# Mutating a nanobody against a DUF4170 protein

The target is a DUF4170 domain-containing protein from Acetobacteraceae. Its binding site spans one face of a helix and the neighbouring strands and loops, mixing hydrophobic and charged side chains.

Target sequence: MNDPLASREIWVVWGGIFRDTSFTDLEAGTEELHGPFHSLADAEKVWLERMRRMVDIASHRLFVLRAVPAAGNTP

The binder is a nanobody, with this starting sequence: QVQLVESGGGLVQAGGSLRLSCAASGSGLDFILMGWYRQAPGKQREVVATSTSTGITEYADSVKGRFTISRDNDKNTVDLQMNNLKPEDTADYYCRAENMNGEAPELGYWGQGTQVTVSS

This is the structural model for those sequences.
């Protein structure tokens, strides 16, 4: 009954507090994941809100990520 | 590499207007955030206005209603229209762009700055 033929965008906002500002090693227990979102605009709203709330923590960083189906659906 | 080039700064009387422009060039110009920051002598650099790639804007309280940010993703530009300028707006103004998914440490880029002086 759904329309599985439609391609749907899936966006997530992911990150947390890293060990330093190189943003390579995530501190345990600080990971956050928001989503799924079906538009970039919705993901950006959450990204902006969360980044502003954590502005005083220099090692906090979030990334806006678009999911793609595995195996040959890479843009 | 990305280069940001600002233009439009100068000397203006209080109550006047200026329009700053910033153009990005290079590769990897997919920015989640572009915006303007400013730094007055002896003060910390502060955010003035930002725009996400989908047009969500934020403004510092001190400039709301006077400044308008606009962004053109096709030209990779971000402009700042500054109206009703006050002496306290005097500062070096810097363009910043942040990559959506860039590798560290290239998560963001800064321009060289353009000076705005507002005389009373």
């Amino acid at each position: 009954m759904n329309d599985p033929l439609a391609s749907r965008e899936i966006w997530v906002v992911w990150g947390g507090i890293f060990r330093d500002t190189s943003f390579t090693d995530l501190e345990a227990g600080t990971e956050e994941l928001h989503g799924p979102f079906h538009s970039l605009a919705d993901a950006e709203k959450v990204w902006l809100e969360r980044m502003r709330r954590m502005v005083d923590i220099a090692s906090h960083r979030l990334f806006v990520l678009r999911a793609v189906p595995a195996a040959g659906n890479t843009p | 590499q990305v280069q940001l080039v600002e233009s439009g700064g100068g000397l203006v009387q209080a109550g006047g207007s200026l329009r700053l422009s910033c153009a990005a060039s290079g590769s990897g110009l997919d920015f989640i955030l572009m915006g303007w920051y400013r730094q007055a002598p002896g003060k910390q650099r502060e955010v003035v206005a930002t725009s996400t790639s989908t047009g969500i804007t934020e403004y510092a309280d001190s400039v709301k209603g006077r400044f308008t940010i606009s962004r053109d993703n096709d030209k990779n530009t971000v402009d700042l229209q500054m109206n009703n300028l006050k002496p306290e707006d005097t500062a070096d103004y810097y363009c910043r762009a942040e990559n959506m998914n860039g590798e560290a440490p290239e998560l963001g880029y800064w321009g060289q700055g353009t000076q705005v002086t507002v005389s009373s």

Numbering runs sequentially along each chain and follows no antibody scheme. All structures and effects described here come from computational prediction, and none has been confirmed by experiment.

At the start, the binder's CDR1 and CDR2 loops lie against the target helix. Binder I32 and L33 touch target W47, binder T52, S53 and T54 hydrogen-bond to target E44, and binder E58 pairs with target R52. CDR3 reaches target F23, L40 and R61. Every mutation is in the binder, and each variant is built on and compared with the reference, the best design up to that point.

## T52N, T54A, M100Y and L107F

Predicted affinity decreases sharply with these four mutations, and the starting design remains the reference. No reliable binding pose emerges. Binder T52 and T54 both hydrogen-bond to target E44 in the reference, and alanine has no hydroxyl to offer. Meanwhile, two CDR3 side chains become aromatic. Either change could disturb the fit, but their effects cannot be separated.

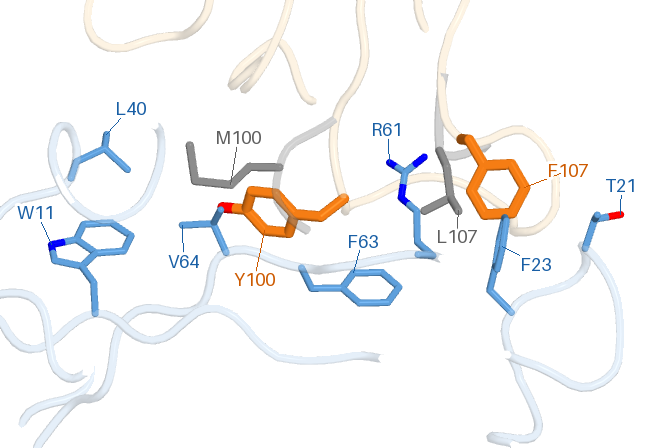
M100Y and L107F laid onto the reference pose near target F23, L40 and F63, with old side chains gray, new ones orange and target residues blue. In every panel, a dashed line is a polar contact in that particular model; the text counts only contacts that most of the models share.

## G108D

G108D is expected to give a stronger binder and becomes the reference. The CDR3 glycine has no consistent contact, whereas aspartate forms a salt bridge with target R61. Elsewhere, binder E98 gains contact with target W47, binder L107 with target F63, and the backbone of binder M100 hydrogen-bonds to that of target V64. The charge pair may help seat the whole loop.

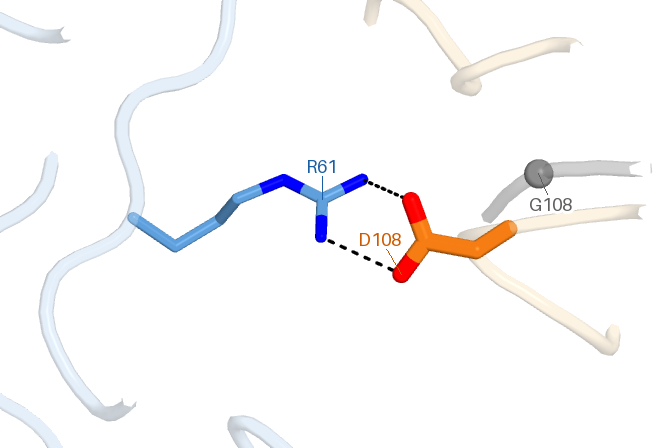
G108D beside target R61.

## S53W, T54K, M100K and D108W

This variant is predicted to bind much more weakly and is dropped. Its placement on the target is uncertain. It replaces two small hydroxyl side chains at target E44 with large ones, puts a charge at position 100 and removes the acidic partner of target R61. Any of these could contribute.

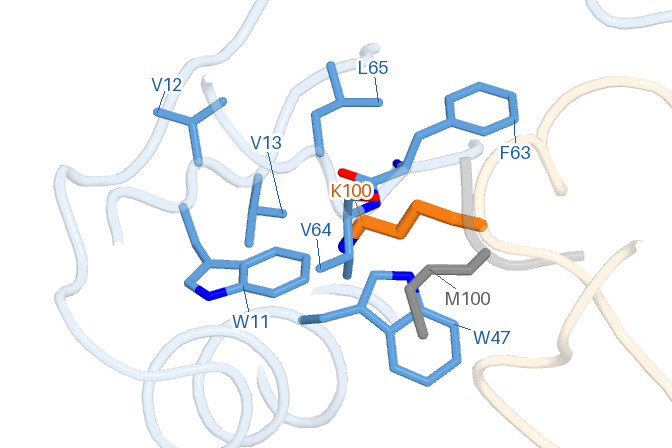
M100K laid onto the reference pose near target W11, F63 and V64.

## M100R

Predicted affinity is essentially unchanged by M100R, so the reference keeps methionine. In CDR3, M100 rests against target L40 and V64. Arginine exchanges L40 for target W11, keeps the backbone-to-backbone hydrogen bond with V64 and adds a second bond to the V64 backbone. The gains and losses appear to balance, and a positive charge is evidently tolerated here.

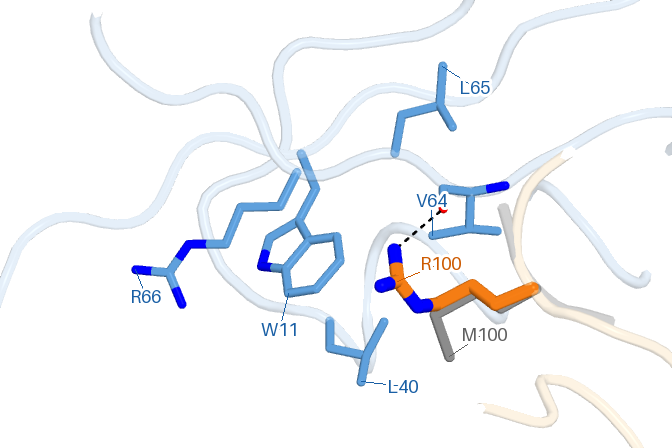
M100R among target W11, L40 and V64.

## S53T

With S53T, predicted affinity increases, and the mutation is carried forward. This CDR2 residue keeps its backbone hydrogen bond to target E44, gives up its side-chain bond and gains contact with target L40. Binder E58 also loses contact with target L48. Threonine's extra methyl group suits a leucine neighbour, and the added packing probably outweighs the losses.

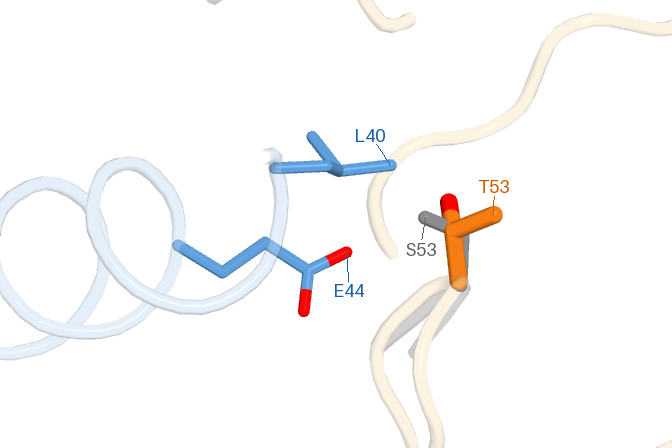
S53T beside target L40 and E44.

## M100R, N101G, G102P and L107F

Together these CDR3 mutations are predicted to bind more tightly, and all four enter the reference. Binder R100 again meets target W11 and V64, while position 101 stays at the margin. Where G102 only grazes target F63, proline lies against both F63 and L65. Binder F107 keeps the leucine's contacts with target F23 and F63 but loses those with R61. In CDR2, I56 gains contact with target E44.

Proline and phenylalanine both offer rings to a hydrophobic surface, which plausibly helps. No single mutation can take the credit, and M100R alone makes little difference in the earlier background.

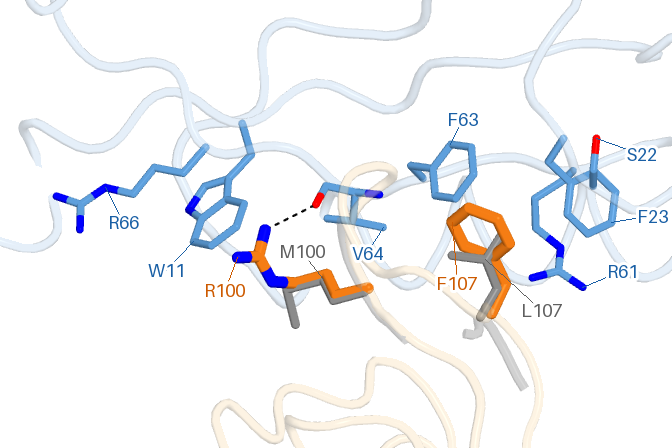
M100R and L107F near target W11, F23, F63 and V64.

## R100L

R100L causes a large decrease in predicted affinity and is set aside. Leucine still touches target V64 but loses target W11 and both hydrogen bonds to the V64 backbone. Methionine performs about as well as arginine without touching W11, so the likelier cause is the lost backbone-to-backbone bond, which those two share. A branched side chain may hold the loop in a less suitable position.

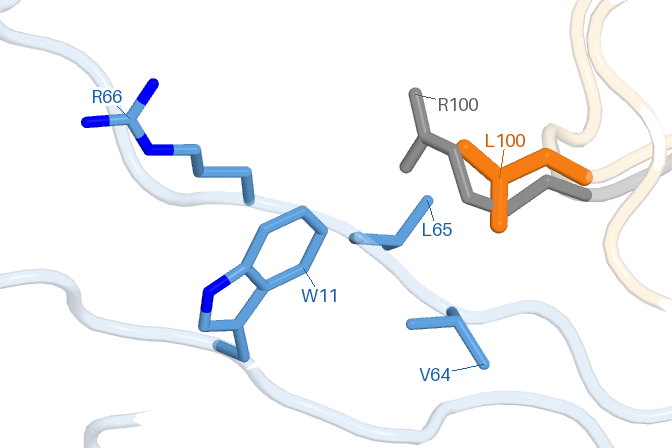
R100L near target W11 and V64.

## L33F, E98Q, G101T and P102V

The variant carrying these mutations is expected to be a far weaker binder and is not kept. No dependable pose is found. In the reference, binder L33 sits against target W47 and binder P102 against target F63 and L65, while E98 and G101 make only glancing contacts. Crowding at W47 and a reshaped CDR3 are both possible explanations.

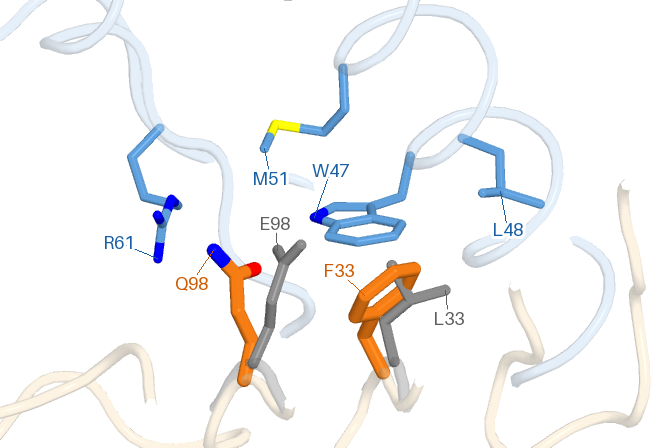
L33F and E98Q laid onto the reference pose near target W47, M51 and R61.

## L33T

Predicted affinity decreases with L33T, so CDR1 keeps its leucine. Threonine still touches target W47, but it is shorter and more polar and probably covers the ring less well. Other contacts shift too: binder T52 and I56 leave target L48, and binder R100 leaves target W11. New contacts from binder T53 to target E44 and binder E58 to L48 apparently do not compensate.

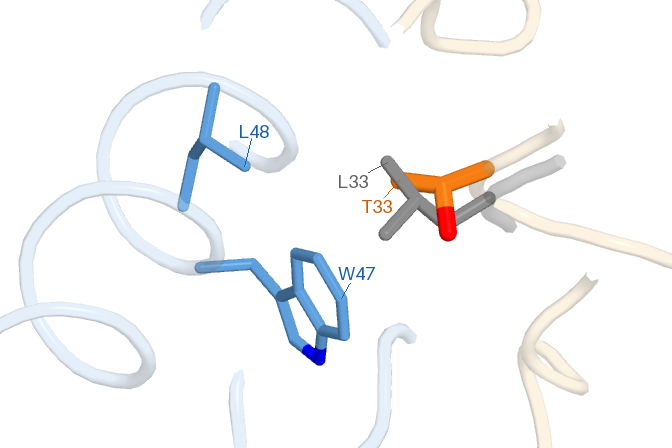
L33T beside target W47 and L48.

## I56N, E58Y, R100P and D108T

These mutations make for a much weaker binder in the prediction, and the reference stands. The variant has no trustworthy pose. It removes the acidic partners of target R52 and R61 and makes binder I56, which lies along the helix, polar. Proline at 100 also lacks the backbone NH that can donate a hydrogen bond. The individual costs are unknown.

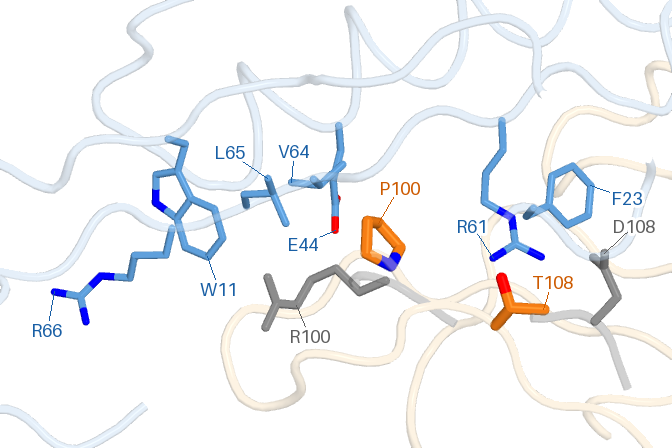
R100P and D108T near target W11, R61 and V64.

## N99S

The N99S variant is predicted to bind more tightly and takes over as the reference. Neither asparagine nor serine makes a lasting target contact at this CDR3 position, so direct contacts do not explain the result. Binder P102 does gain contact with target W14, suggesting that the smaller residue lets the loop settle differently.

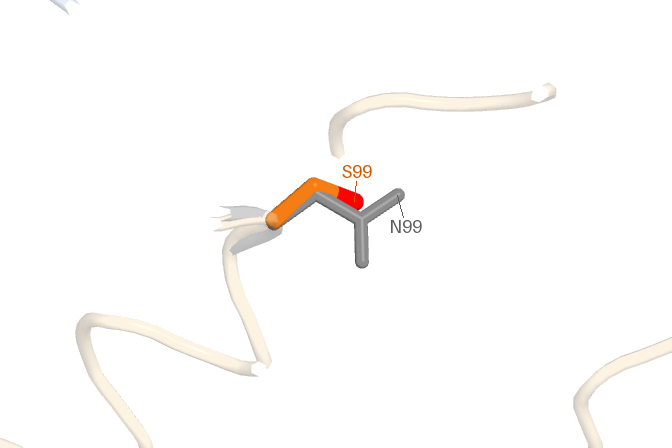
N99S, with no target residue close enough to be drawn.

## I32W, E58K, R100T and F107L

Predicted affinity decreases steeply for this combination, which is discarded. The complex cannot be modelled with confidence. Tryptophan may be too large where binder I32 fits among target E44, W47 and V64, and lysine at 58 would face target R52 with a like charge. The CDR3 changes also replace side chains that touch target W11 and F23, so no single cause stands out.

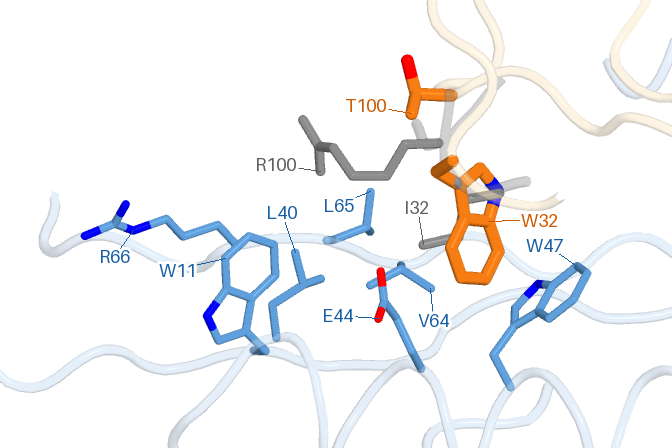
I32W and R100T laid onto the reference pose near target W11, E44, W47 and V64.

## R96Q

R96Q leaves predicted affinity about where it is and is not adopted. Binder R96, at the base of CDR3, lies near the like-charged target R61, whereas glutamine makes no regular contact. Target L48 also trades binder T52 and I56 for E58. Removing the apparent repulsion brings no net benefit, perhaps because binder D108 already offsets it.

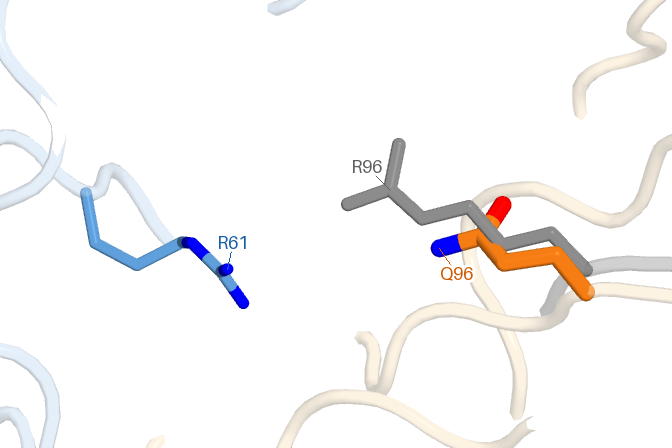
R96Q near target R61.

## G101Y

G101Y is expected to be a weaker binder, and glycine stays. Glycine brushes target F63 and V64, and the much larger tyrosine only brushes F63 and L65. These contacts say little about the loss. One possibility is that glycine's flexibility suits the backbone shape next to binder P102, while the ring finds nothing useful to cover.

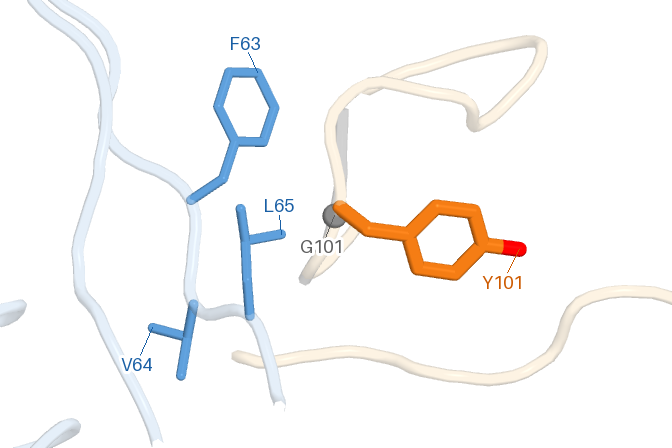
G101Y near target F63, V64 and L65.

## R100Q

With R100Q, the nanobody is predicted to bind far more weakly, so arginine is retained. Glutamine touches target F63 and V64 and still hydrogen-bonds to the V64 backbone, but it loses target W11 and the backbone-to-backbone bond. Binder P102 also leaves target W14, and CDR2 contacts rearrange around target E44 and L48. Leucine and glutamine thus lose the same backbone pairing that methionine and arginine support, strengthening the inference that it matters.

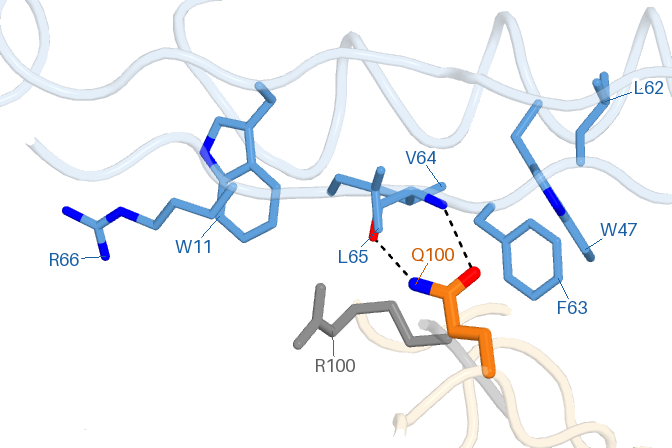
R100Q near target W11, F63 and V64.

## T52K, I56M, G101Q and F107Y

A large decrease in predicted affinity follows from these mutations, and none is kept. The prediction yields no convincing pose. Lysine could in principle pair with target E44, but it may be too long for the space binder T52 occupies. The accompanying changes, against the helix and near target F23 and F63, prevent a firm assignment.

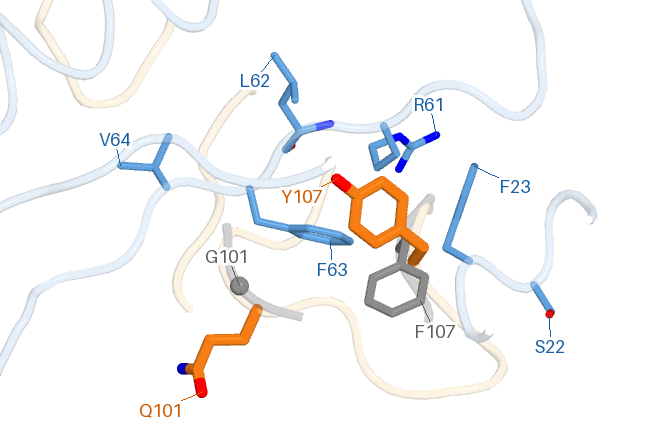
F107Y and G101Q laid onto the reference pose near target F23, F63 and V64.

## I56D

I56D alone is expected to give a much weaker binder, leaving the reference unchanged. In CDR2, isoleucine lies across target E44, K45 and L48, while the aspartate variant has no reliable pose. Although K45 offers an opposite charge, aspartate probably sacrifices hydrophobic packing and repels E44.

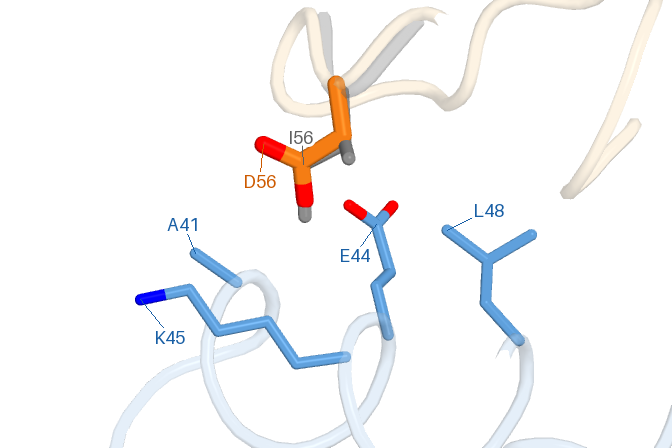
I56D laid onto the reference pose near target E44, K45 and L48.

## The resulting design

The best design is the N99S variant, which carries S53T, N99S, M100R, N101G, G102P, L107F and G108D. It is predicted to bind far more tightly than the starting nanobody, and its interface is modelled with confidence.

Final sequence: QVQLVESGGGLVQAGGSLRLSCAASGSGLDFILMGWYRQAPGKQREVVATSTTTGITEYADSVKGRFTISRDNDKNTVDLQMNNLKPEDTADYYCRAESRGPEAPEFDYWGQGTQVTVSS

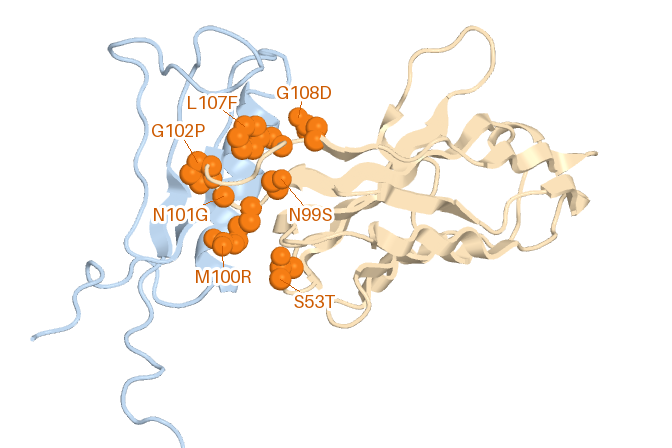
The whole final complex, with the target pale blue, the binder pale orange and side chains that differ from the start as orange spheres.

## What this target wants from a binder

Along the helix, the predictions favor small hydroxyl side chains around target E44 and aliphatic ones beside them. Binder T52, T53 and T54 all hydrogen-bond to E44, and threonine at 53 also reaches target L40. Binder I32 and L33 cover target W47, while binder I56 lies against target K45 and L48.

Along the strands, they favor a residue at binder position 100 that supports backbone pairing with target V64, as the long arginine and methionine do. The preferred CDR3 also has serine at 99 and glycine at 101. Its P102 meets target W14, F63 and L65, and its F107 meets target F23 and F63, although neither mutation is tested alone. Acidic residues complete the interface, with binder D108 facing target R61 and binder E58 facing target R52.

The predictions argue against aspartate at binder position 56, threonine at 33, leucine or glutamine at 100, and tyrosine at 101. Replacing several established contact residues at once is also risky, since most such variants lose a credible pose.